Trial by Trial: Mutations in a Nanobody Against an Ech Hydrogenase Component

The target is the putative Ech hydrogenase component from Elusimicrobium minutum, with this sequence: MLKKNTDEELKELLEKDFDGMITDVTIKKLHRVYCMALGKDIYPITEILMNKLGFDYLCTITGVDCGDSIHALYHWGSKEGVLLTIEAVLPMDNLKLKSITPLIRGAVYYERELADLLGVEVEGLPEGNRYPLDEDFPKDQYPLRKNWDAAKYIKEHEKQEAEIKKLEGDNLCQK

The binder is a nanobody, and its starting sequence serves as the first reference: QVQLVESGGGLVQPGRSLRLSCAASGYDITRSYIAWYRQAPGKQRELVASIIGNDLTNYADSVKGRFTISRDNGKNTVYLQMNSLKPEDTAVYYCNVRSRNYWGQGTQVTVSS

A model of the two together, with the target as the first chain:
């Protein structure tokens, strides 16, 4: 039987031990903790999570175009079985993140997805093969953005239809 | 029980200003992700402005330069300063806590000559 006090203890730490960088801490349900932050603060937040709270498993990073901003959701798992989601807000006129790959190398492909699919500039992202888009995909198009015209792209680039269907799916910021 | 109460709406002439307030009880909104939305009759509700933390604000293109979102750290209140009002700004304005999806009941703004 999982203990409720673990979630409440994490909530208090998030509210008090992150130098005011974390807001809107919510226990969504047992062992599902959520909060928000600014994109510029993700690197120092990650240092505290890993060094002081012992979070060592980055499950994924999900990018969402919210219209006035891009949100990057960092999903962390703990050894106690708590899933912590940190939703980072990036303004459309400054879509920048500092790569957390120096702290956790497993972030590299998730960060490439943010860059390729949403146009987030990830400072310090290790160089490597383009992922997930093909090398031929136009570098000035971002398929997960709300303003992307998939029909126009398909007319221009017929071999990409299956990839586009995968990319059209997820727009939840206005719930 | 969480409540959000919008106030400051009214009838004003084009070119005038209004300041809307969103006061919260039962939830601390001083650093929360807060948005103002508006809905005109027969139209979809649309995002107007949002604020998170102390300094990150965003605005719909239709209101940039005219509207300013802000908050008062000591009063658990978020404001929308609306300058240079136009008839197309006529709507019910709602305050929303994005992370919890809490909504106020709204305040009517009418801009008419």
């Amino acid at each position: 039987m999982l203990k409720k006090n673990t979630d409440e203890e994490l909530k208090e730490l998030l509210e008090k031990d992150f130098d005011g960088m974390i807001t809107d801490v919510t226990i969504k349900k047992l062992h599902r903790v959520y909060c928000m932050a600014l994109g510029k603060d993700i690197y120092p937040i990650t240092e505290i999570l890993m060094n002081k709270l012992g979070f060592d498993y980055l499950c994924t990073i999900t990018g969402v175009d919210c219209g006035d901003s891009i949100h990057a959701l960092y999903h962390w798992g703990s050894k106690e079985g708590v899933l912590l989601t940190i939703e980072a807000v990036l303004p459309m006129d400054n879509l920048k993140l500092k790569s957390i790959t120096p702290l956790i190398r497993g972030a590299v492909y998730y960060e490439r997805e943010l860059a390729d699919l949403l146009g987030v500039e990830v400072e310090g992202l290790p160089e490597g093969n383009r992922y997930p888009l093909d090398e031929d995909f136009p570098k000035d198009q971002y398929p997960l953005r709300k303003n992307w015209d998939a029909a126009k792209y398909i007319k221009e680039h017929e071999k990409q239809e299956a990839e586009i269907k995968k990319l059209e799916g997820d727009n939840l910021c206005q719930k | 029980q969480v409540q959000l109460v919008e106030s400051g709406g009214g009838l004003v002439q084009p070119g005038r200003s209004l300041r809307l307030s969103c006061a919260a009880s039962g939830y601390d909104i001083t650093r929360s992700y807060i948005a103002w939305y508006r809905q005109a009759p027969g139209k979809q509700r649309e995002l107007v402005a949002s604020i998170i933390g102390n300094d990150l604000t965003n605005y719909a293109d239709s209101v940039k330069g005219r509207f300013t979102i802000s908050r008062d750290n000591g009063k658990n209140t978020v404001y929308l300063q609306m300058n240079s009002l136009k008839p197309e700004d006529t709507a019910v304005y709602y305050c929303n806590v994005r992370s919890r999806n809490y909504w106020g009941q709204g305040t009517q703004v009418t801009v008419s000559s």

Every structure and every outcome here is computed; no one has made these binders or measured whether they bind. Residues are numbered sequentially along each chain.

Trial 1. I'm tempted to drop Y27R plus R31I, two CDR1 mutations, from the panel. Would that mean missing a better binder?

Result: No, drop the pair; predicted binding declines, and the starting design stays the reference. There, binder Tyr27 hydrogen-bonds to target Asp24 and binder Arg31 packs against target Thr23. With Arg27 and Ile31, neither residue has a reliably modelled contact. Charge alone doesn't explain this, since arginine should suit an aspartate, and the trial can't say which mutation matters more.

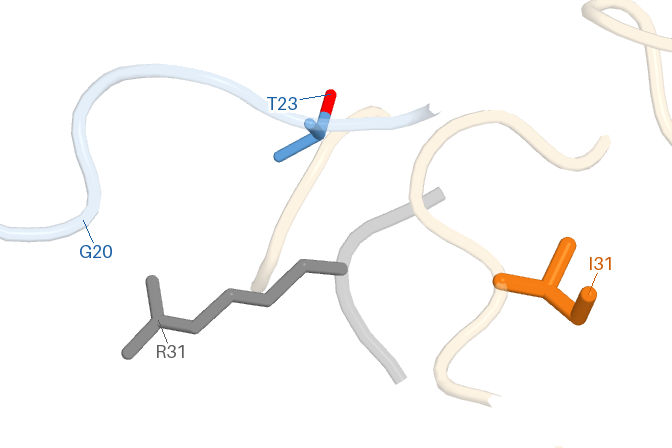
Close-up of R31I, laid onto the earlier design's pose, with the old side chain gray, the new one orange and target residues Gly20 and Thr23 blue. Each close-up shows one of several predicted models, with close polar atoms joined by dashes; a bond that most other predictions lack is treated as absent in the text.

Trial 2. Would the Y33S variant, also in CDR1, hurt the binder's grip on the target?

Result: Yes, it is predicted to weaken binding, so the reference is unchanged. Binder Tyr33 makes a backbone hydrogen bond to target Asp24 and lays its side chain against target Met36 and His71. Ser33 has no dependable contact in the model. A likely reason is size: serine is far smaller and has no ring to cover those two residues.

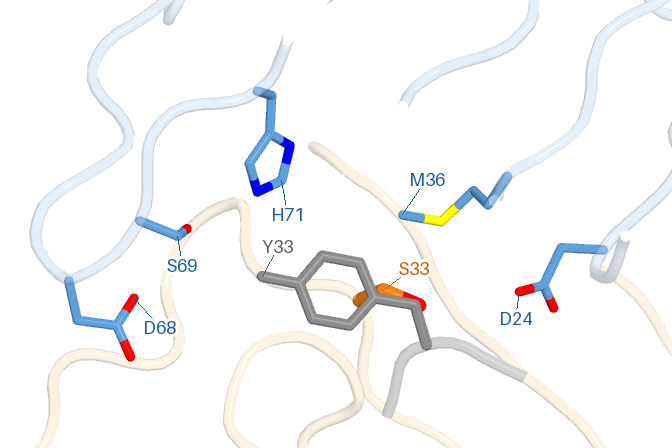
Close-up of Y33S, with target residues Asp24, Met36, Asp68, Ser69 and His71.

Trial 3. Quick sanity check on N58L, in CDR2: gain, loss, or wash?

Result: Gain, and a large one by prediction. The N58L design becomes the reference. Binder Asn58 touches only target Asp68, while Leu58 touches Asp68 and also target Pro91. Leucine is nonpolar, which probably suits the proline better than a polar asparagine does. The binder also shifts in the model, and its Arg98 now packs against target Met36 and His71 and forms a salt bridge with target Glu87, so the new leucine contact may be only part of the gain.

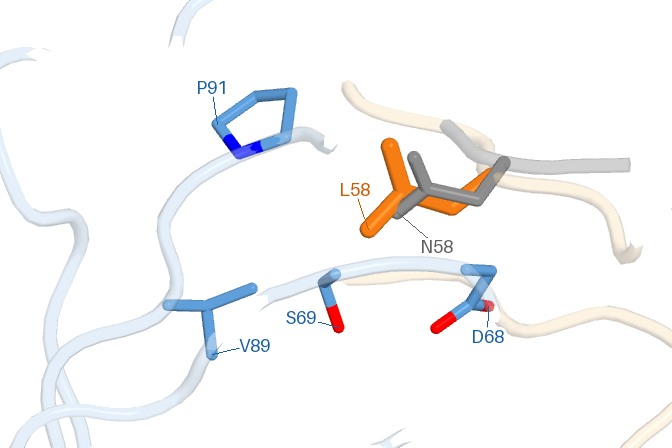
Close-up of N58L, with target residues Asp68, Ser69, Val89 and Pro91.

Trial 4. Identify the impact of I52F (CDR2) together with R98H (CDR3) on the binding strength of this binder.

Result: Predicted binding strength increases, and the double mutant becomes the reference. Binder Ile52 packs against target Leu38 and Val89; Phe52 keeps both and adds Met36 and Ala37. Binder His98 still packs against Met36, but it trades Arg98's salt bridge with target Glu87 for a hydrogen bond and gives up His71. The larger nonpolar phenylalanine plausibly helps by covering more of a greasy patch, though the two mutations were not separated.

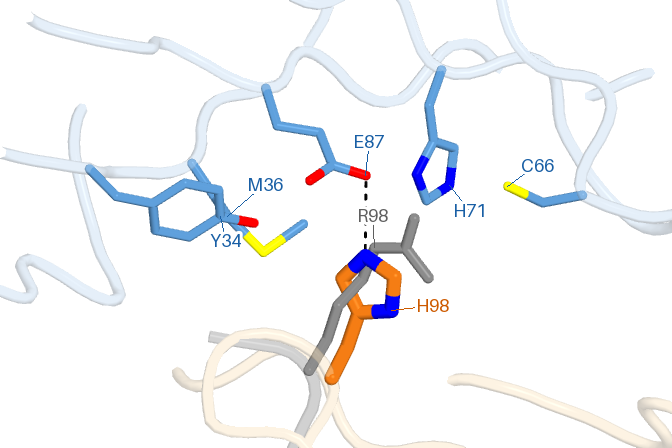
Close-up of R98H, with target residues Tyr34, Met36, Cys66, His71 and Glu87.

Trial 5. I'm tempted to drop S32D (CDR1) plus F52W (CDR2) from the panel. Would that mean missing a better binder?

Result: No, drop them; predicted binding declines sharply, and the reference stays. Binder Ser32 has only slight contact with target Asp24, whereas Asp32 sits against it with the same negative charge. Repulsion between the two is a reasonable suspect. Trp52 keeps all of Phe52's contacts, with Met36, Ala37, Leu38 and Val89, so nothing in the contacts faults it, but its own effect remains unknown.

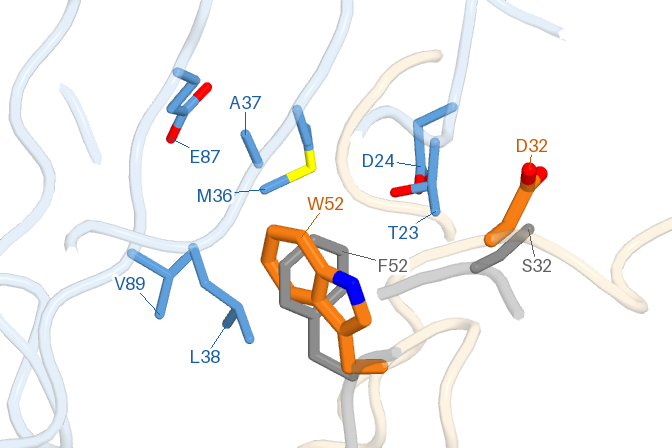
Close-up of S32D and F52W, with target residues Thr23, Asp24, Met36, Ala37, Leu38, Glu87 and Val89.

Trial 6. Would the Y33K plus Y59L variant, changed in CDR1 and CDR2, hurt the binder's grip on the target?

Result: Yes, it is expected to weaken binding, and the reference holds. Lys33 keeps the backbone hydrogen bond to target Asp24 and the packing on Met36, but loses both the packing and the hydrogen bond that Tyr33 has with target His71. Position 59 hardly meets target Asp68 with either residue. Elsewhere, binder Leu47 and Ser50 lose their contacts with Asp68. Lysine has no aromatic ring to replace tyrosine's, which may contribute, but the mutations came as a pair.

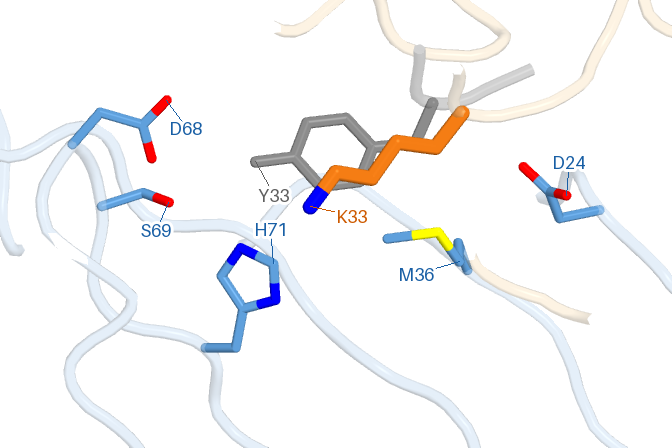
Close-up of Y33K, with target residues Asp24, Met36, Asp68, Ser69 and His71.

Trial 7. Quick sanity check on Y33S, now made in the reference that carries Leu58, Phe52 and His98: gain, loss, or wash?

Result: Loss, and a large one by prediction. The reference is unchanged. Tyr33 here bonds through its backbone to target Asp24, packs on Met36 and His71, and hydrogen-bonds to His71. Ser33 shows none of these reliably. As a lone mutation, the small serine again seems unable to stand in for the tyrosine.

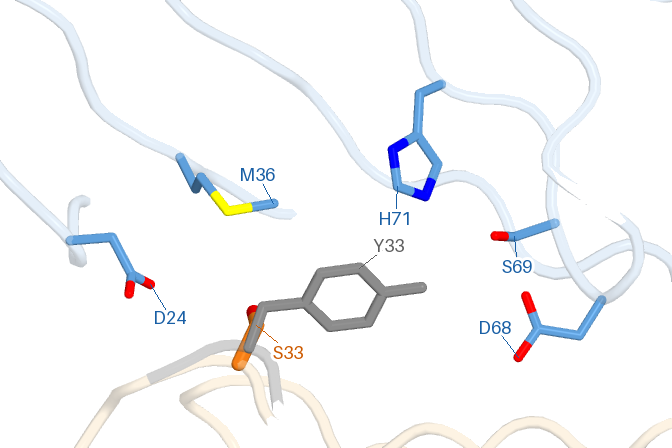
Close-up of Y33S, laid onto the earlier design's pose, with target residues Asp24, Met36, Asp68, Ser69 and His71.

Trial 8. Identify the impact of S32Y, in CDR1, on the binding strength of this binder.

Result: Predicted binding strength drops steeply, and the reference stays. Tyr32 does gain packing against target Asp24, but its neighbors pay. Binder Tyr33 loses His71, His98 swaps Met36 for target Tyr34, and Ser99 loses its backbone hydrogen bond to target Lys28. Tyrosine is much bulkier than serine, so it may be crowding the residues around it.

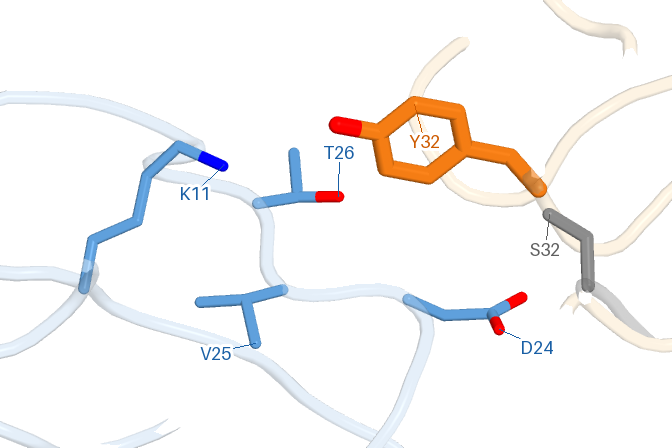
Close-up of S32Y, with target residues Lys11, Asp24, Val25 and Thr26.

Trial 9. I'm tempted to drop Y33S plus R100H, in CDR1 and CDR3, from the panel. Would that mean missing a better binder?

Result: Yes, keep the pair; it is predicted to bind better, and it becomes the reference. Ser33 gives up target His71 but keeps Met36 and the backbone bond to Asp24, and it adds another hydrogen bond to Asp24. His100 packs on target Thr26 just as Arg100 does. Binder Arg31 gains a side-chain hydrogen bond to the backbone of target Ile22 and a backbone-to-backbone bond with Asp24. Since Y33S alone lowers the prediction, the partner mutation appears to matter, but the contacts don't show how, and R100H was never tried alone.

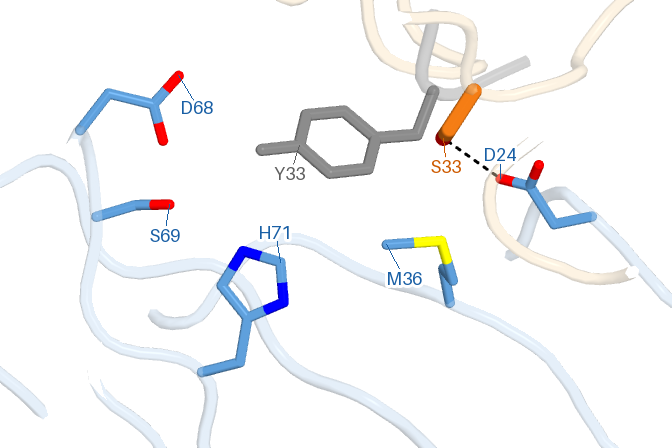
Close-up of Y33S, with target residues Asp24, Met36, Asp68, Ser69 and His71.

Trial 10. Would the N54S plus H98W variant, changed in CDR2 and CDR3, hurt the binder's grip on the target?

Result: Yes, predicted binding is much weaker, and the reference stays. Ser54 packs on target Leu38 as Asn54 does. Trp98 packs on target His71 but loses His98's packing on Met36 and Glu87 and its hydrogen bond to Glu87. Binder Arg31 also loses Thr23. Trading a compact polar ring for a large, mostly nonpolar one beside a glutamate is a plausible cause, though N54S came along with it.

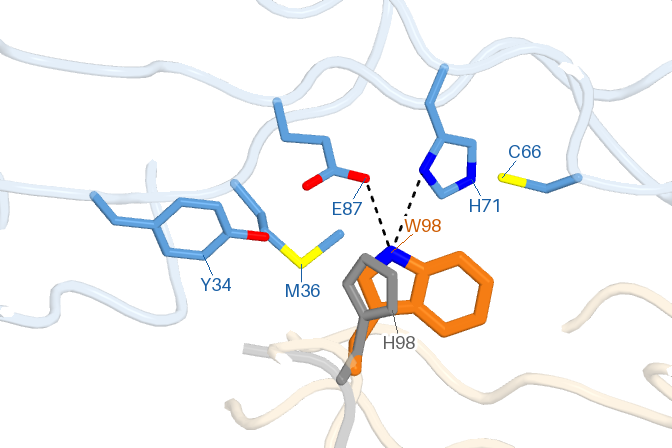
Close-up of H98W, with target residues Tyr34, Met36, Cys66, His71 and Glu87.

Trial 11. Quick sanity check on S33K, in CDR1: gain, loss, or wash?

Result: Loss, by prediction, and the reference is unchanged. Lys33 keeps the backbone hydrogen bond to target Asp24 and the packing on Met36, but Ser33's additional hydrogen bond to Asp24 disappears. Lysine's positive charge might have been expected to suit the aspartate, yet no salt bridge is modelled. The missing bond is the clearest visible cost.

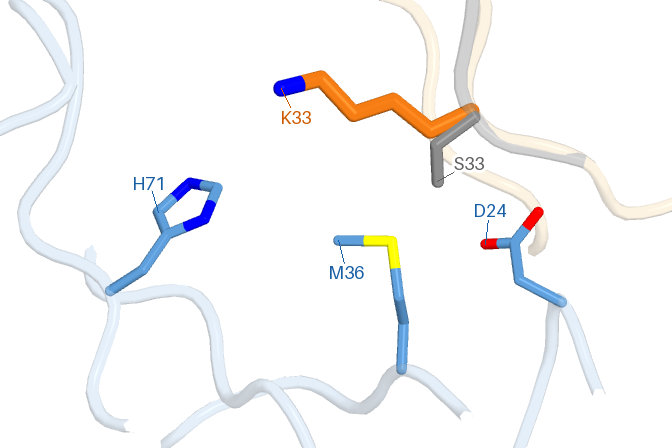
Close-up of S33K, with target residues Asp24, Met36 and His71.

Trial 12. Identify the impact of F52A with G53D, both in CDR2, on the binding strength of this binder.

Result: Predicted binding strength falls sharply, and the reference stays. Binder Phe52 packs on target Met36 and Val89, and Gly53 sits at the edge of Thr23 and Asp24. Neither replacement has a trustworthy contact. Alanine is too small to offer what phenylalanine does, and an aspartate near Asp24 adds like charge; either could contribute.

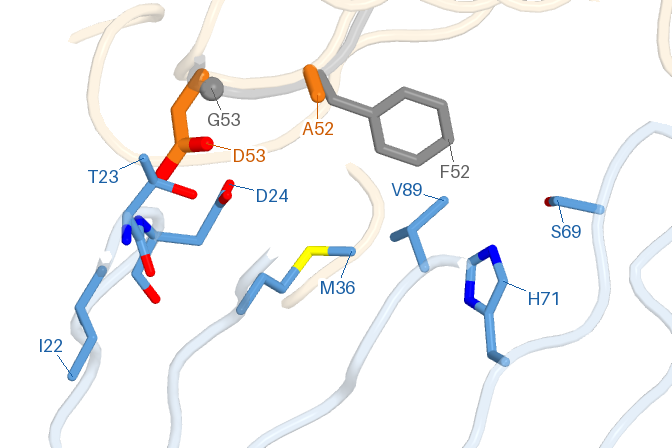
Close-up of F52A and G53D, laid onto the earlier design's pose, with target residues Ile22, Thr23, Asp24, Met36, Ser69, His71 and Val89.

Trial 13. I'm tempted to drop R31K (CDR1) plus L58K (CDR2) from the panel. Would that mean missing a better binder?

Result: No, drop them; predicted binding is far weaker, and the reference holds. Binder Arg31 hydrogen-bonds through its side chain to the backbone of target Gly20 and Ile22, packs on Thr23 and shares a backbone-to-backbone bond with Asp24. Leu58 packs on Asp68 and Pro91. Neither lysine keeps a dependable contact. Lysine retains arginine's charge, so charge alone probably isn't what position 31 supplies.

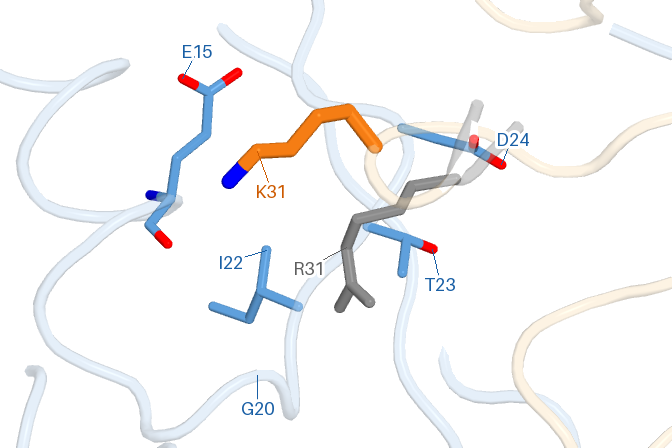
Close-up of R31K, with target residues Glu15, Gly20, Ile22, Thr23 and Asp24.

Trial 14. Would the R31A plus L56S variant, changed in CDR1 and CDR2, hurt the binder's grip on the target?

Result: Yes, badly, according to the prediction, and the reference stays. Ala31 has no side chain able to hydrogen-bond to Gly20 and Ile22, and small, polar Ser56 is a poor substitute for Leu56, which packs on target Leu38. Both sites lose their reliable contacts, so the blame can't be divided.

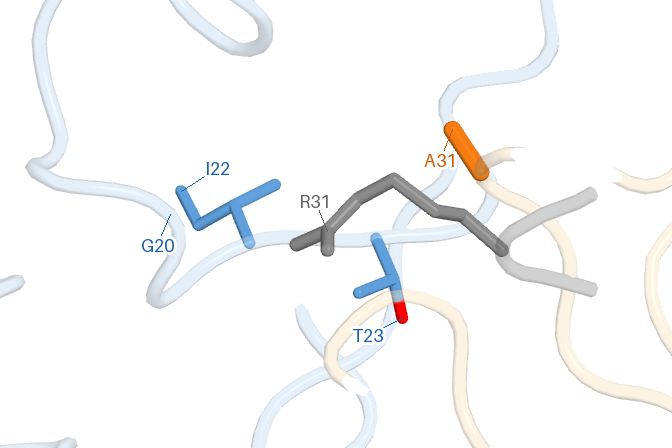
Close-up of R31A, with target residues Gly20, Ile22 and Thr23.

Trial 15. Quick sanity check on S32K plus G53R, in CDR1 and CDR2: gain, loss, or wash?

Result: Loss, and a large one by prediction, leaving the reference as it was. Ser32 and Gly53 both lie at the margin of target Asp24, with Gly53 also near Thr23. Two positive charges might look attractive there, but neither new side chain settles into a clear contact. The contacts don't explain why the drop is so large.

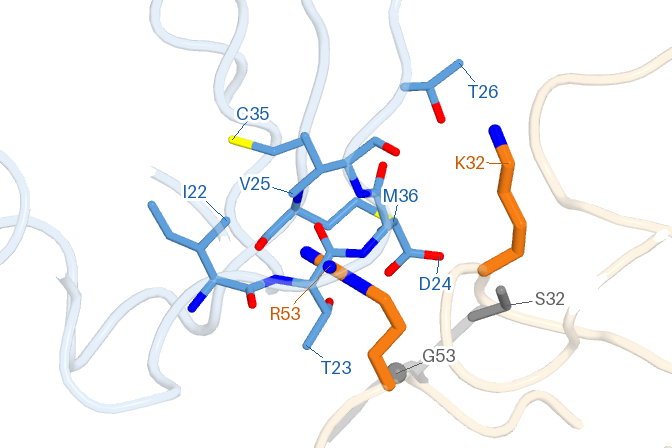
Close-up of S32K and G53R, laid onto the earlier design's pose, with target residues Ile22, Thr23, Asp24, Val25, Thr26, Cys35 and Met36.

Trial 16. Identify the impact of H98P with S99A, both in CDR3, on the binding strength of this binder.

Result: Predicted binding strength decreases greatly, and the reference is kept. Ala99 preserves Ser99's backbone hydrogen bond to target Lys28 and its packing on Tyr34. Pro98 holds no steady contact, losing Met36 and Glu87, and proline's side chain cannot hydrogen-bond as histidine's can. Binder Arg31 also loses Gly20, Ile22 and Thr23, so the damage reaches beyond CDR3.

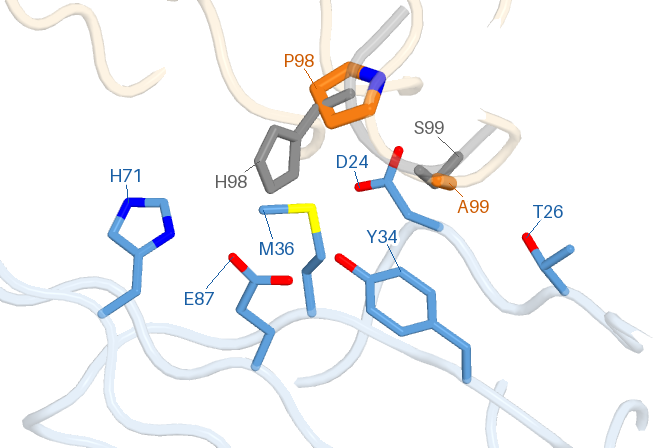
Close-up of H98P and S99A, with target residues Asp24, Thr26, Tyr34, Met36, His71 and Glu87.

The best design overall is the one from trial 9, carrying Y33S, I52F, N58L, R98H and R100H, and it is predicted to bind far better than the starting nanobody: QVQLVESGGGLVQPGRSLRLSCAASGYDITRSSIAWYRQAPGKQRELVASIFGNDLTLYADSVKGRFTISRDNGKNTVYLQMNSLKPEDTAVYYCNVHSHNYWGQGTQVTVSS

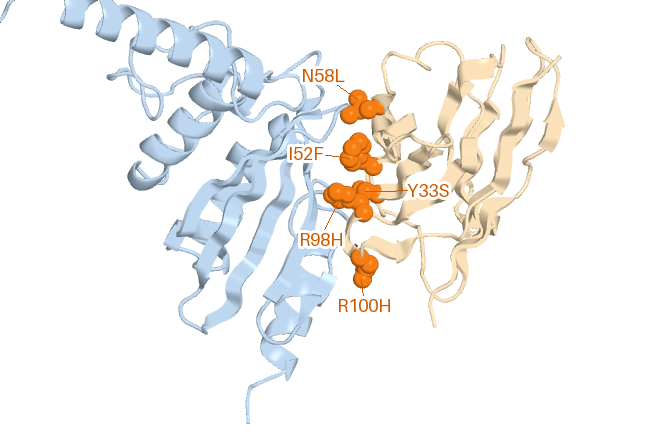
The whole final complex, with the target pale blue, the binder pale orange and the side chains that differ from the start as orange spheres.

What does this target want from a binder? The predictions favor nonpolar side chains in CDR2 facing Met36, Leu38, Val89 and Pro91. Leucine at 58 has the clearest support, because it was tested alone. Phenylalanine at 52 and leucine at 56 fit the same picture, but the evidence there comes from paired mutations. At 98, a histidine that can reach both Met36 and Glu87 looks favorable; tryptophan and proline do worse, each in a pair.

In CDR1, the predictions favor keeping Arg31, which holds the Gly20 to Asp24 loop; isoleucine, lysine and alanine all lose there, always alongside another mutation. Position 32 is best left as a small serine: tyrosine alone is much worse, and aspartate and lysine fail in pairs. Position 33 depends on its surroundings. Serine is favored only together with His100, and lysine is not favored in either setting tried. Near Asp24, it seems wise to avoid added negative charge, and not to assume that a positive one will help.